The starting design was an 87-residue helical minibinder that rested its first and third helices against a helix and the adjoining loops of its target, a putative YdaS/YdaT antitoxin from Sphingomonas. All structures and binding outcomes here were computed rather than measured.

Target sequence: MALEDHLESPLARAVRVTVGRQSGFARLIGRSQPYVHKLLQDGKRLPGEYVLTVEAATGVSKHDLRPDLYPREGAAPTGQDRPSDLVRAQ

Starting binder sequence: GLSEEEIEDIANEAYIIALDAIENGEDPKKVARAIAKIIRKKAKSKRIRRKIVRKMANDAEELKELYKDEFDKIIKMIDELKKLINQ

Co-folded model of the target and the binder:
């Protein structure tokens, strides 16, 4: 079992932070609550047509919601030769 | 007296139960009978029960994309449910 199975997906996070959770999120994207329930149940990503609306309303980045449609620019630096700065607290 | 919000809540709860049962292979007419019992228990007015089922029927088309293999069964369940609540 992959550790990602225990992590909150970007879609699940967007639902959680929406007032009314599933019912509020359904209203936000113009779909029924059973529709939202099925997306979450199947672990599906948010359909692309709702990504910008959900980002605007919830603050969950389009780059997180659909990285295949909105890839981030630039490569993350590799820190292999960086001094190990202490683990930040929290 | 149920509010529009309460009608929506009943419809959504009943639908999710029905969809899960259909996904698990239950016969759609059997599912419709079970859902009809739930709706009758929660809504005593025939007019309100018709509103609940109408909401379910109106929402069905959007589920087609997510329930491709089950969609015919979902429609059969809703059609049977309409018959049952008019009795």
């Amino acid at each position: 079992m992959a550790l990602e199975d225990h992590l909150e997906s970007p879609l699940a996070r967007a639902v959680r932070v929406t007032v009314g959770r599933q019912s509020g999120f359904a209203r936000l994207i113009g779909r029924s609550q059973p529709y939202v329930h099925k997306l979450l149940q199947d672990g599906k990503r948010l359909p692309g047509e709702y990504v910008l609306t959900v980002e605007a309303a919830t603050g969950v980045s389009k780059h997180d919601l659909r990285p295949d449609l909105y890839p981030r620019e630039g490569a993350a630096p590799t820190g292999q030769d960086r001094p190990s700065d202490l683990v930040r607290a929290q | 007296g149920l509010s529009e919000e309460e009608i929506e809540d009943i419809a959504n709860e009943a639908y999710i139960i029905a969809l899960d049962a259909i996904e698990n292979g239950e016969d759609p007419k059997k599912v419709a009978r079970a859902i009809a019992k739930i709706i009758r228990k929660k809504a005593k007015s025939k007019r309100i029960r018709r509103k609940i089922v109408r909401k379910m029927a109106n929402d069905a088309e959007e589920l087609k994309e997510l329930y491709k293999d089950e969609f015919d069964k979902i429609i059969k369940m809703i059609d049977e449910l309409k018959k049952l609540i008019n009795q």

From the binder's first helix, Asn12, Tyr15 and Ile16 gathered around target Pro34, while Glu23 formed a salt bridge with target Lys38. From the third, Asp59 and Glu62 met the target loop at Ser32, and Leu63 and Leu66 lay against target Tyr35. Just beyond that helix, binder Tyr67 leaned on target Lys38.

For the E62D, L63Q and E65A variant, binding was expected to be far weaker than that of the parent, the best design so far. Glu62 had paired with target Arg31 and hydrogen-bonded to Ser32, Leu63 had covered target Pro34 and Tyr35, and Glu65 had only grazed that tyrosine. No reliable pose emerged, perhaps because aspartate has less reach and glutamine is poorly suited to covering rings.

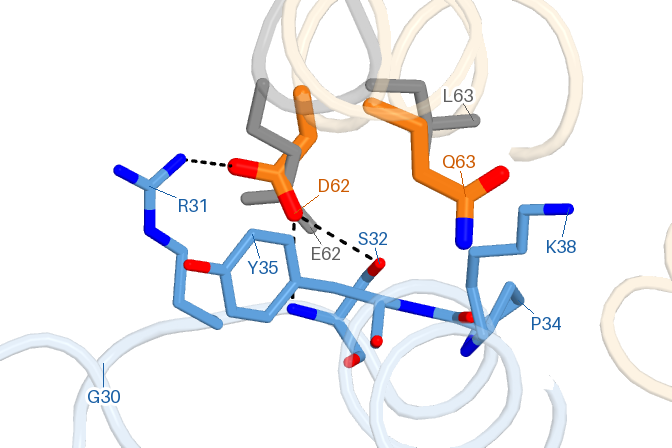
E62D and L63Q near target Arg31, Ser32, Pro34 and Tyr35, with old side chains gray, new ones orange and target residues blue. The close-ups each come from a single predicted structure, whose polar contacts are dashed; some don't hold up in repeat predictions, and the text doesn't count them.

E23K, L63N and L66F left the design a far weaker predicted binder, with no dependable placement. In the parent, Glu23 had paired with target Lys38, and Leu66 had nestled among target Tyr35, Lys38, Leu39 and Lys44. Replacing nonpolar Leu63 with polar asparagine was a plausible cost, but the three effects could not be separated.

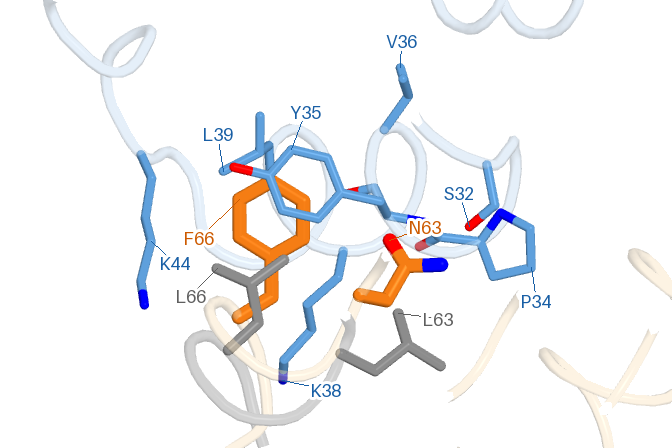
L66F and L63N, overlaid on the parent's pose, near target Pro34, Tyr35, Lys38 and Lys44.

Binding was modelled for I16M with E23K, which hurt it badly. Ile16 had touched target Pro34 and His37, and the variant put a more flexible chain there while reversing the charge facing target Lys38. Without a trustworthy pose, neither substitution could be blamed alone.

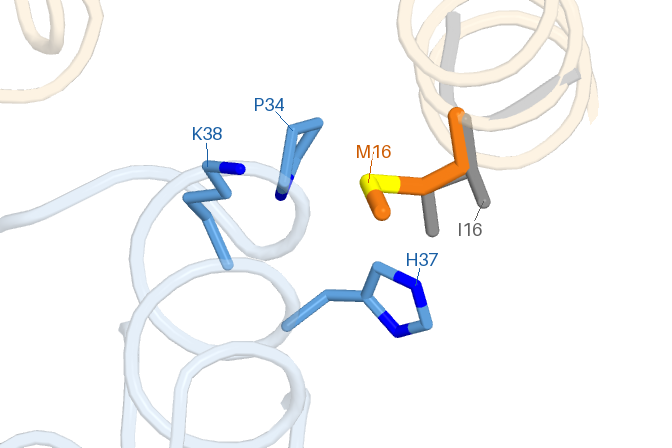
I16M, overlaid on the parent's pose, beside target Pro34, His37 and Lys38.

The binder with D20N and E62Y was predicted to fall far short of the parent and could not be placed with confidence. Asp20 had merely brushed target Gln41, so Glu62 seemed the greater loss: a bulky, neutral tyrosine cannot reproduce its salt bridge to target Arg31.

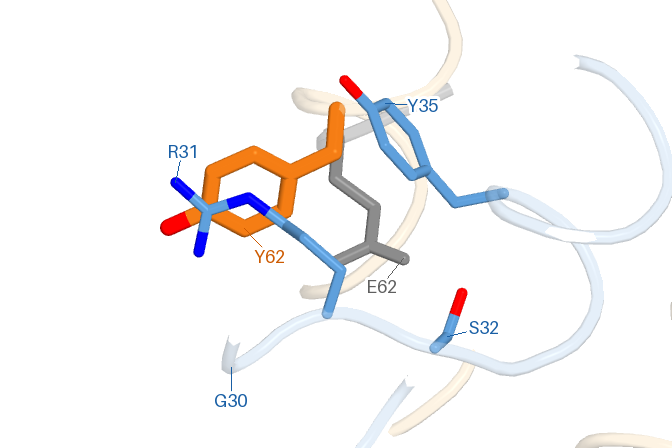
E62Y beside target Arg31, Ser32 and Tyr35.

As a result of E62D, L63Y and L66D, much of the predicted affinity was lost, along with any clear pose. The acid facing target Arg31 became shorter, and the leucines on target Tyr35 gave way to a large ring and a charge, probably spoiling their nonpolar fit.

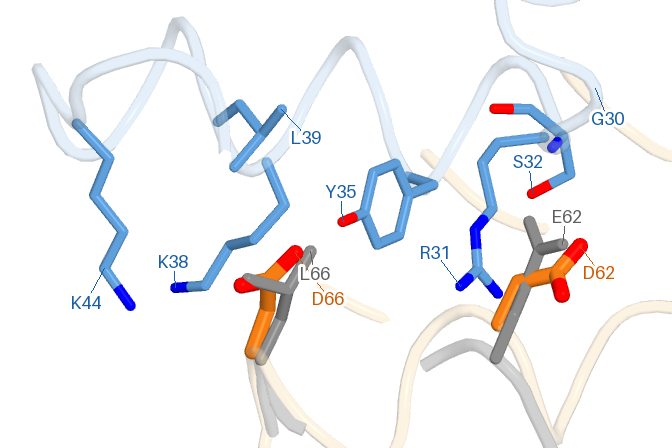
L66D and E62D, overlaid on the parent's pose, near target Arg31, Ser32, Tyr35 and Lys38.

In the I16L and D59I variant, predicted binding was enhanced. Leu16 kept the contacts with target Pro34 and His37 and also reached Lys38. Whereas Asp59 had lain against target Ser32, Ile59 met Pro34, suggesting a better nonpolar enclosure for the proline ring. Both substitutions were carried forward in the new parent.

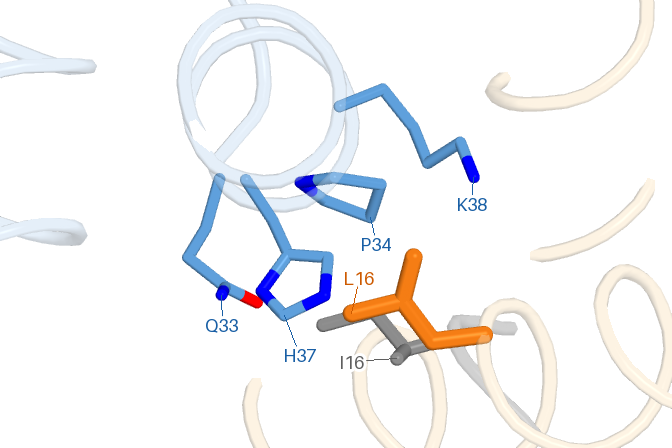
I16L beside target Gln33, Pro34, His37 and Lys38.

For the N12L, E62A and Y67H variant, binding was expected to be far weaker than the new parent's. Asn12 had touched target Gln33 and Pro34, and Tyr67 had hydrogen-bonded to target Asp42 in that parent. No convincing pose remained, possibly because alanine could make none of Glu62's side-chain bonds to target Arg31 and Ser32.

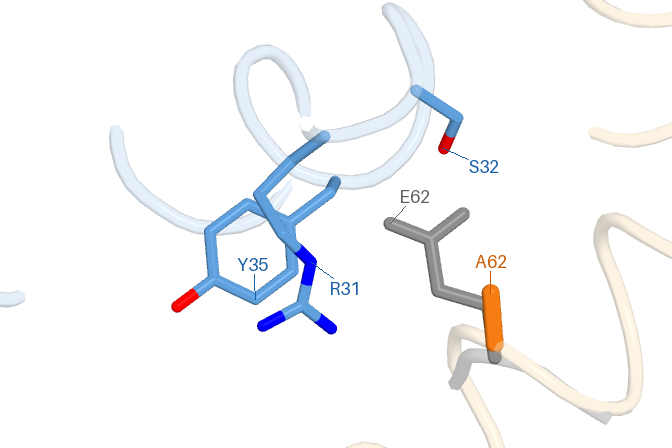
E62A, overlaid on the parent's pose, beside target Arg31, Ser32 and Tyr35.

L19D, I59V and L66S left the design a stronger predicted binder. Leu19 had simply rested against target Lys38, whereas Asp19 added a salt bridge, and Val59 stayed on target Pro34. Ser66 gave up leucine's contact with target Tyr35 and scarcely reached Lys38 and Lys44. Elsewhere, binder Glu62 and Leu63 gained contacts while Asn12 and Tyr67 lost some. The new charge pair may have outweighed the lost packing, and all three substitutions passed into the parent.

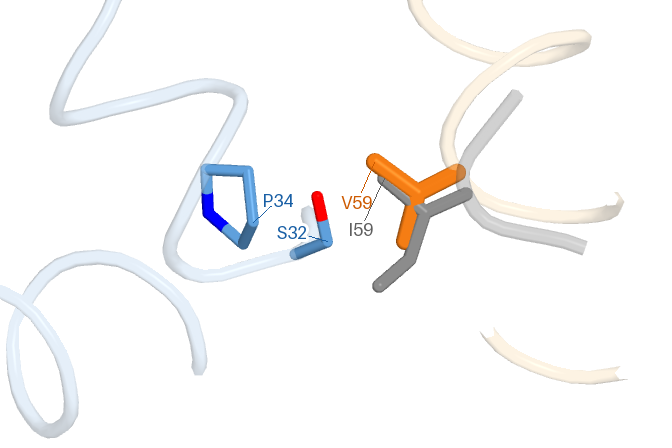
I59V beside target Ser32 and Pro34.

Binding was computed for E23K with S66L, which helped it. Lys23 exchanged glutamate's salt bridge to target Lys38 for one to Asp42 and lay along Gln41. The restored Leu66 filled the space among target Tyr35, Lys38, Leu39 and Lys44. Binder Tyr67 returned to target Lys38, and Glu62 gained a backbone hydrogen bond with target Arg31, although binder Asp19 lost its salt bridge. This variant became the parent. E23K had appeared in two earlier losses, so its value may have depended on the accompanying residues.

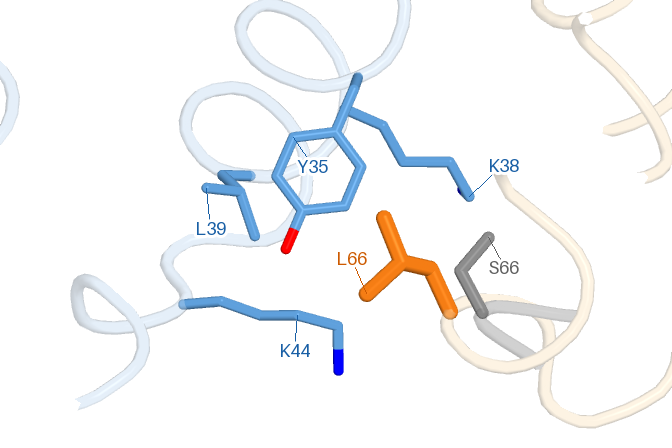
S66L among target Tyr35, Lys38, Leu39 and Lys44.

The binder with D19M and L66F was predicted to underperform that parent. Asp19 had lightly touched target Lys38 and Gln41, but methionine found no lasting partner. Phe66 kept leucine's neighbours except target Leu39, suggesting that a flat ring fitted less well. Binder Leu16 also lost target His37, and Lys23 lost its bridge to target Asp42.

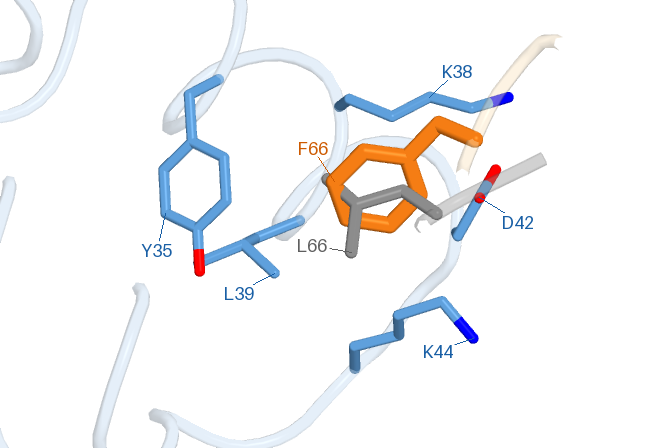
L66F among target Tyr35, Lys38, Leu39 and Lys44.

As a result of D19E, L63K and L66P, predicted affinity fell sharply, and no credible pose was found. Beyond lengthening the acid at binder position 19, the variant replaced both leucines covering target Tyr35. Lysine probably brought an unwelcome charge to that patch, and proline may have disrupted the binder's helix.

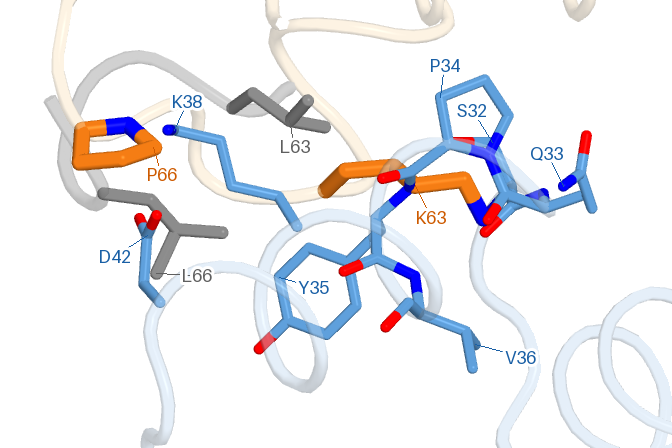
L63K and L66P, overlaid on the parent's pose, near target Pro34, Tyr35 and Lys38.

In the D20N and L63A variant, modelled binding was diminished. Leu63 had spanned target Pro34, Tyr35 and Lys38, whereas alanine only skimmed Tyr35, likely leaving the interface underfilled. Asn20 lost aspartate's faint contact with target Gln41, and the bridge from binder Lys23 to target Asp42 also disappeared.

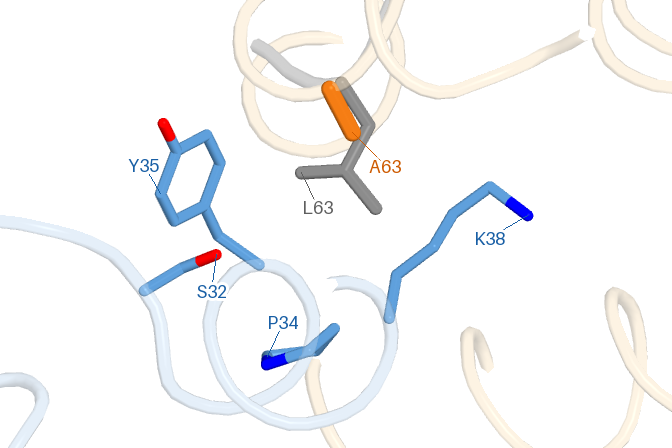
L63A beside target Ser32, Pro34, Tyr35 and Lys38.

For the N12Y, D19E and E62Y variant, binding was expected to be much weaker than the parent's. A large ring replaced the asparagine on target Pro34, and another replaced the glutamate holding target Arg31 and Ser32. As with the earlier E62Y variant, the pose was uncertain, which pointed toward the loss of Glu62 without isolating it.

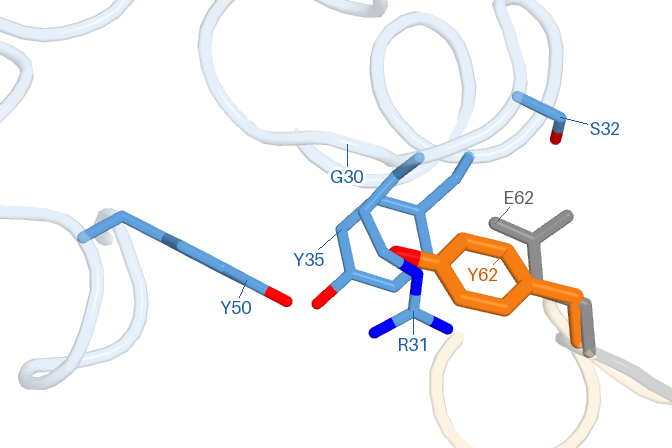
E62Y, overlaid on the parent's pose, near target Arg31, Ser32, Tyr35 and Tyr50.

D19L and D20Q left the design a far poorer binder in the prediction. The aspartates had only fringed the target near Lys38 and Gln41, and neither replacement held a contact. Those small changes did not explain so large a drop, but the wider interface also shifted. Binder Lys23, Glu62 and Leu63 each lost an interaction, while binder Glu5 gained a salt bridge to target Arg27.

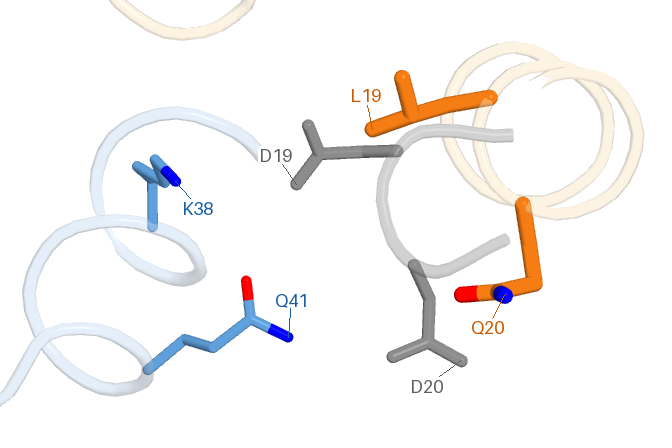
D19L and D20Q near target Lys38 and Gln41.

Binding was modelled for E62Q with L66S, which hurt it severely. Gln62 kept the hydrogen bonds to target Ser32 but lost the salt bridge to Arg31, and Ser66 surrendered leucine's packing. Binder Asp19 regained its bridge to target Lys38, evidently without making up the difference. Because L66S had once been part of an improvement, the missing charge at position 62 was a likely contributor.

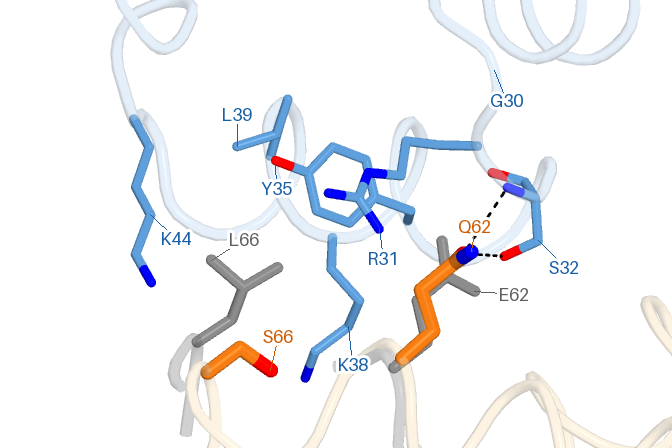
E62Q and L66S near target Arg31, Ser32, Tyr35, Lys38 and Lys44.

The binder with K23T, E62A and L63I was predicted to trail the parent by a wide margin. Thr23 lost the bridge to target Asp42, Ala62 hardly reached target Arg31, and Ile63 kept target Pro34 and Tyr35 but not Lys38. New polar bonds from binder Asp19 and Asp20 to target His37, Lys38 and Gln41 apparently could not compensate.

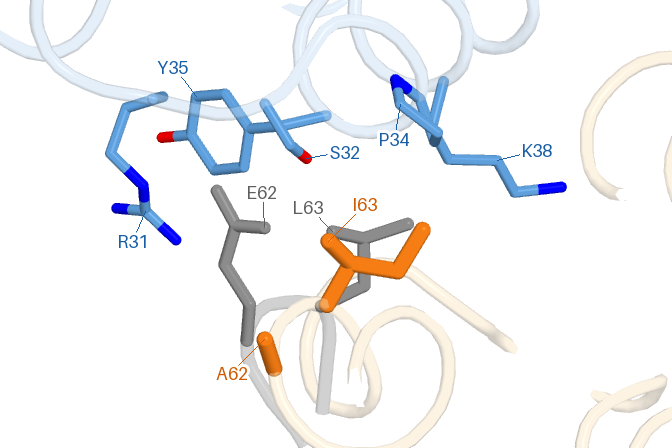
L63I and E62A near target Arg31, Ser32, Pro34, Tyr35 and Lys38.

The best design overall was therefore the parent formed by E23K and S66L. It differed from the start by I16L, L19D, E23K and D59V, with a confidently modelled interface and far better predicted binding.

Final binder sequence: GLSEEEIEDIANEAYLIADDAIKNGEDPKKVARAIAKIIRKKAKSKRIRRKIVRKMANVAEELKELYKDEFDKIIKMIDELKKLINQ

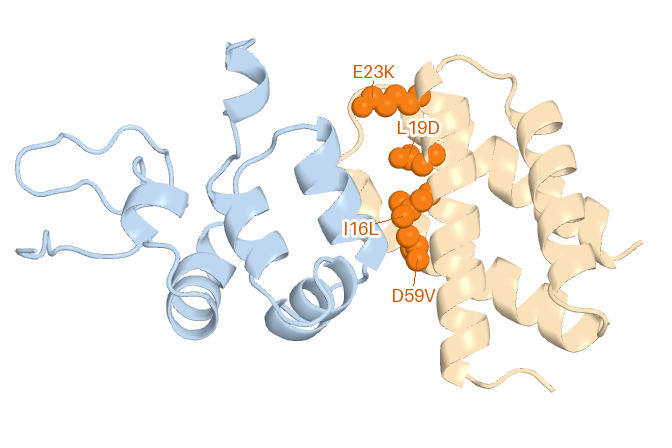
The final complex, with the target pale blue, the binder pale orange and side chains that differ from the start as orange spheres.

Against this target, the predictions favored a nonpolar centre flanked by charge pairs, although every substitution was tested in company and individual roles remained inferences. Binder Asn12, Tyr15, Leu16 and a branched nonpolar residue at position 59 surrounded target Pro34. Leucines at binder positions 63 and 66 covered target Tyr35 and, with binder Tyr67, met target Lys38. On one flank, the predictions favored glutamate at binder position 62, with the reach and charge to engage target Arg31 and Ser32. On the other, they favored binder Lys23 facing target Asp42, with the binder's aspartates at 19 and 20 retained. The changes to avoid were any replacement of Glu62 or Leu63, since every variant that altered either fared worse, and probably an aromatic ring, an acid or a proline at binder position 66.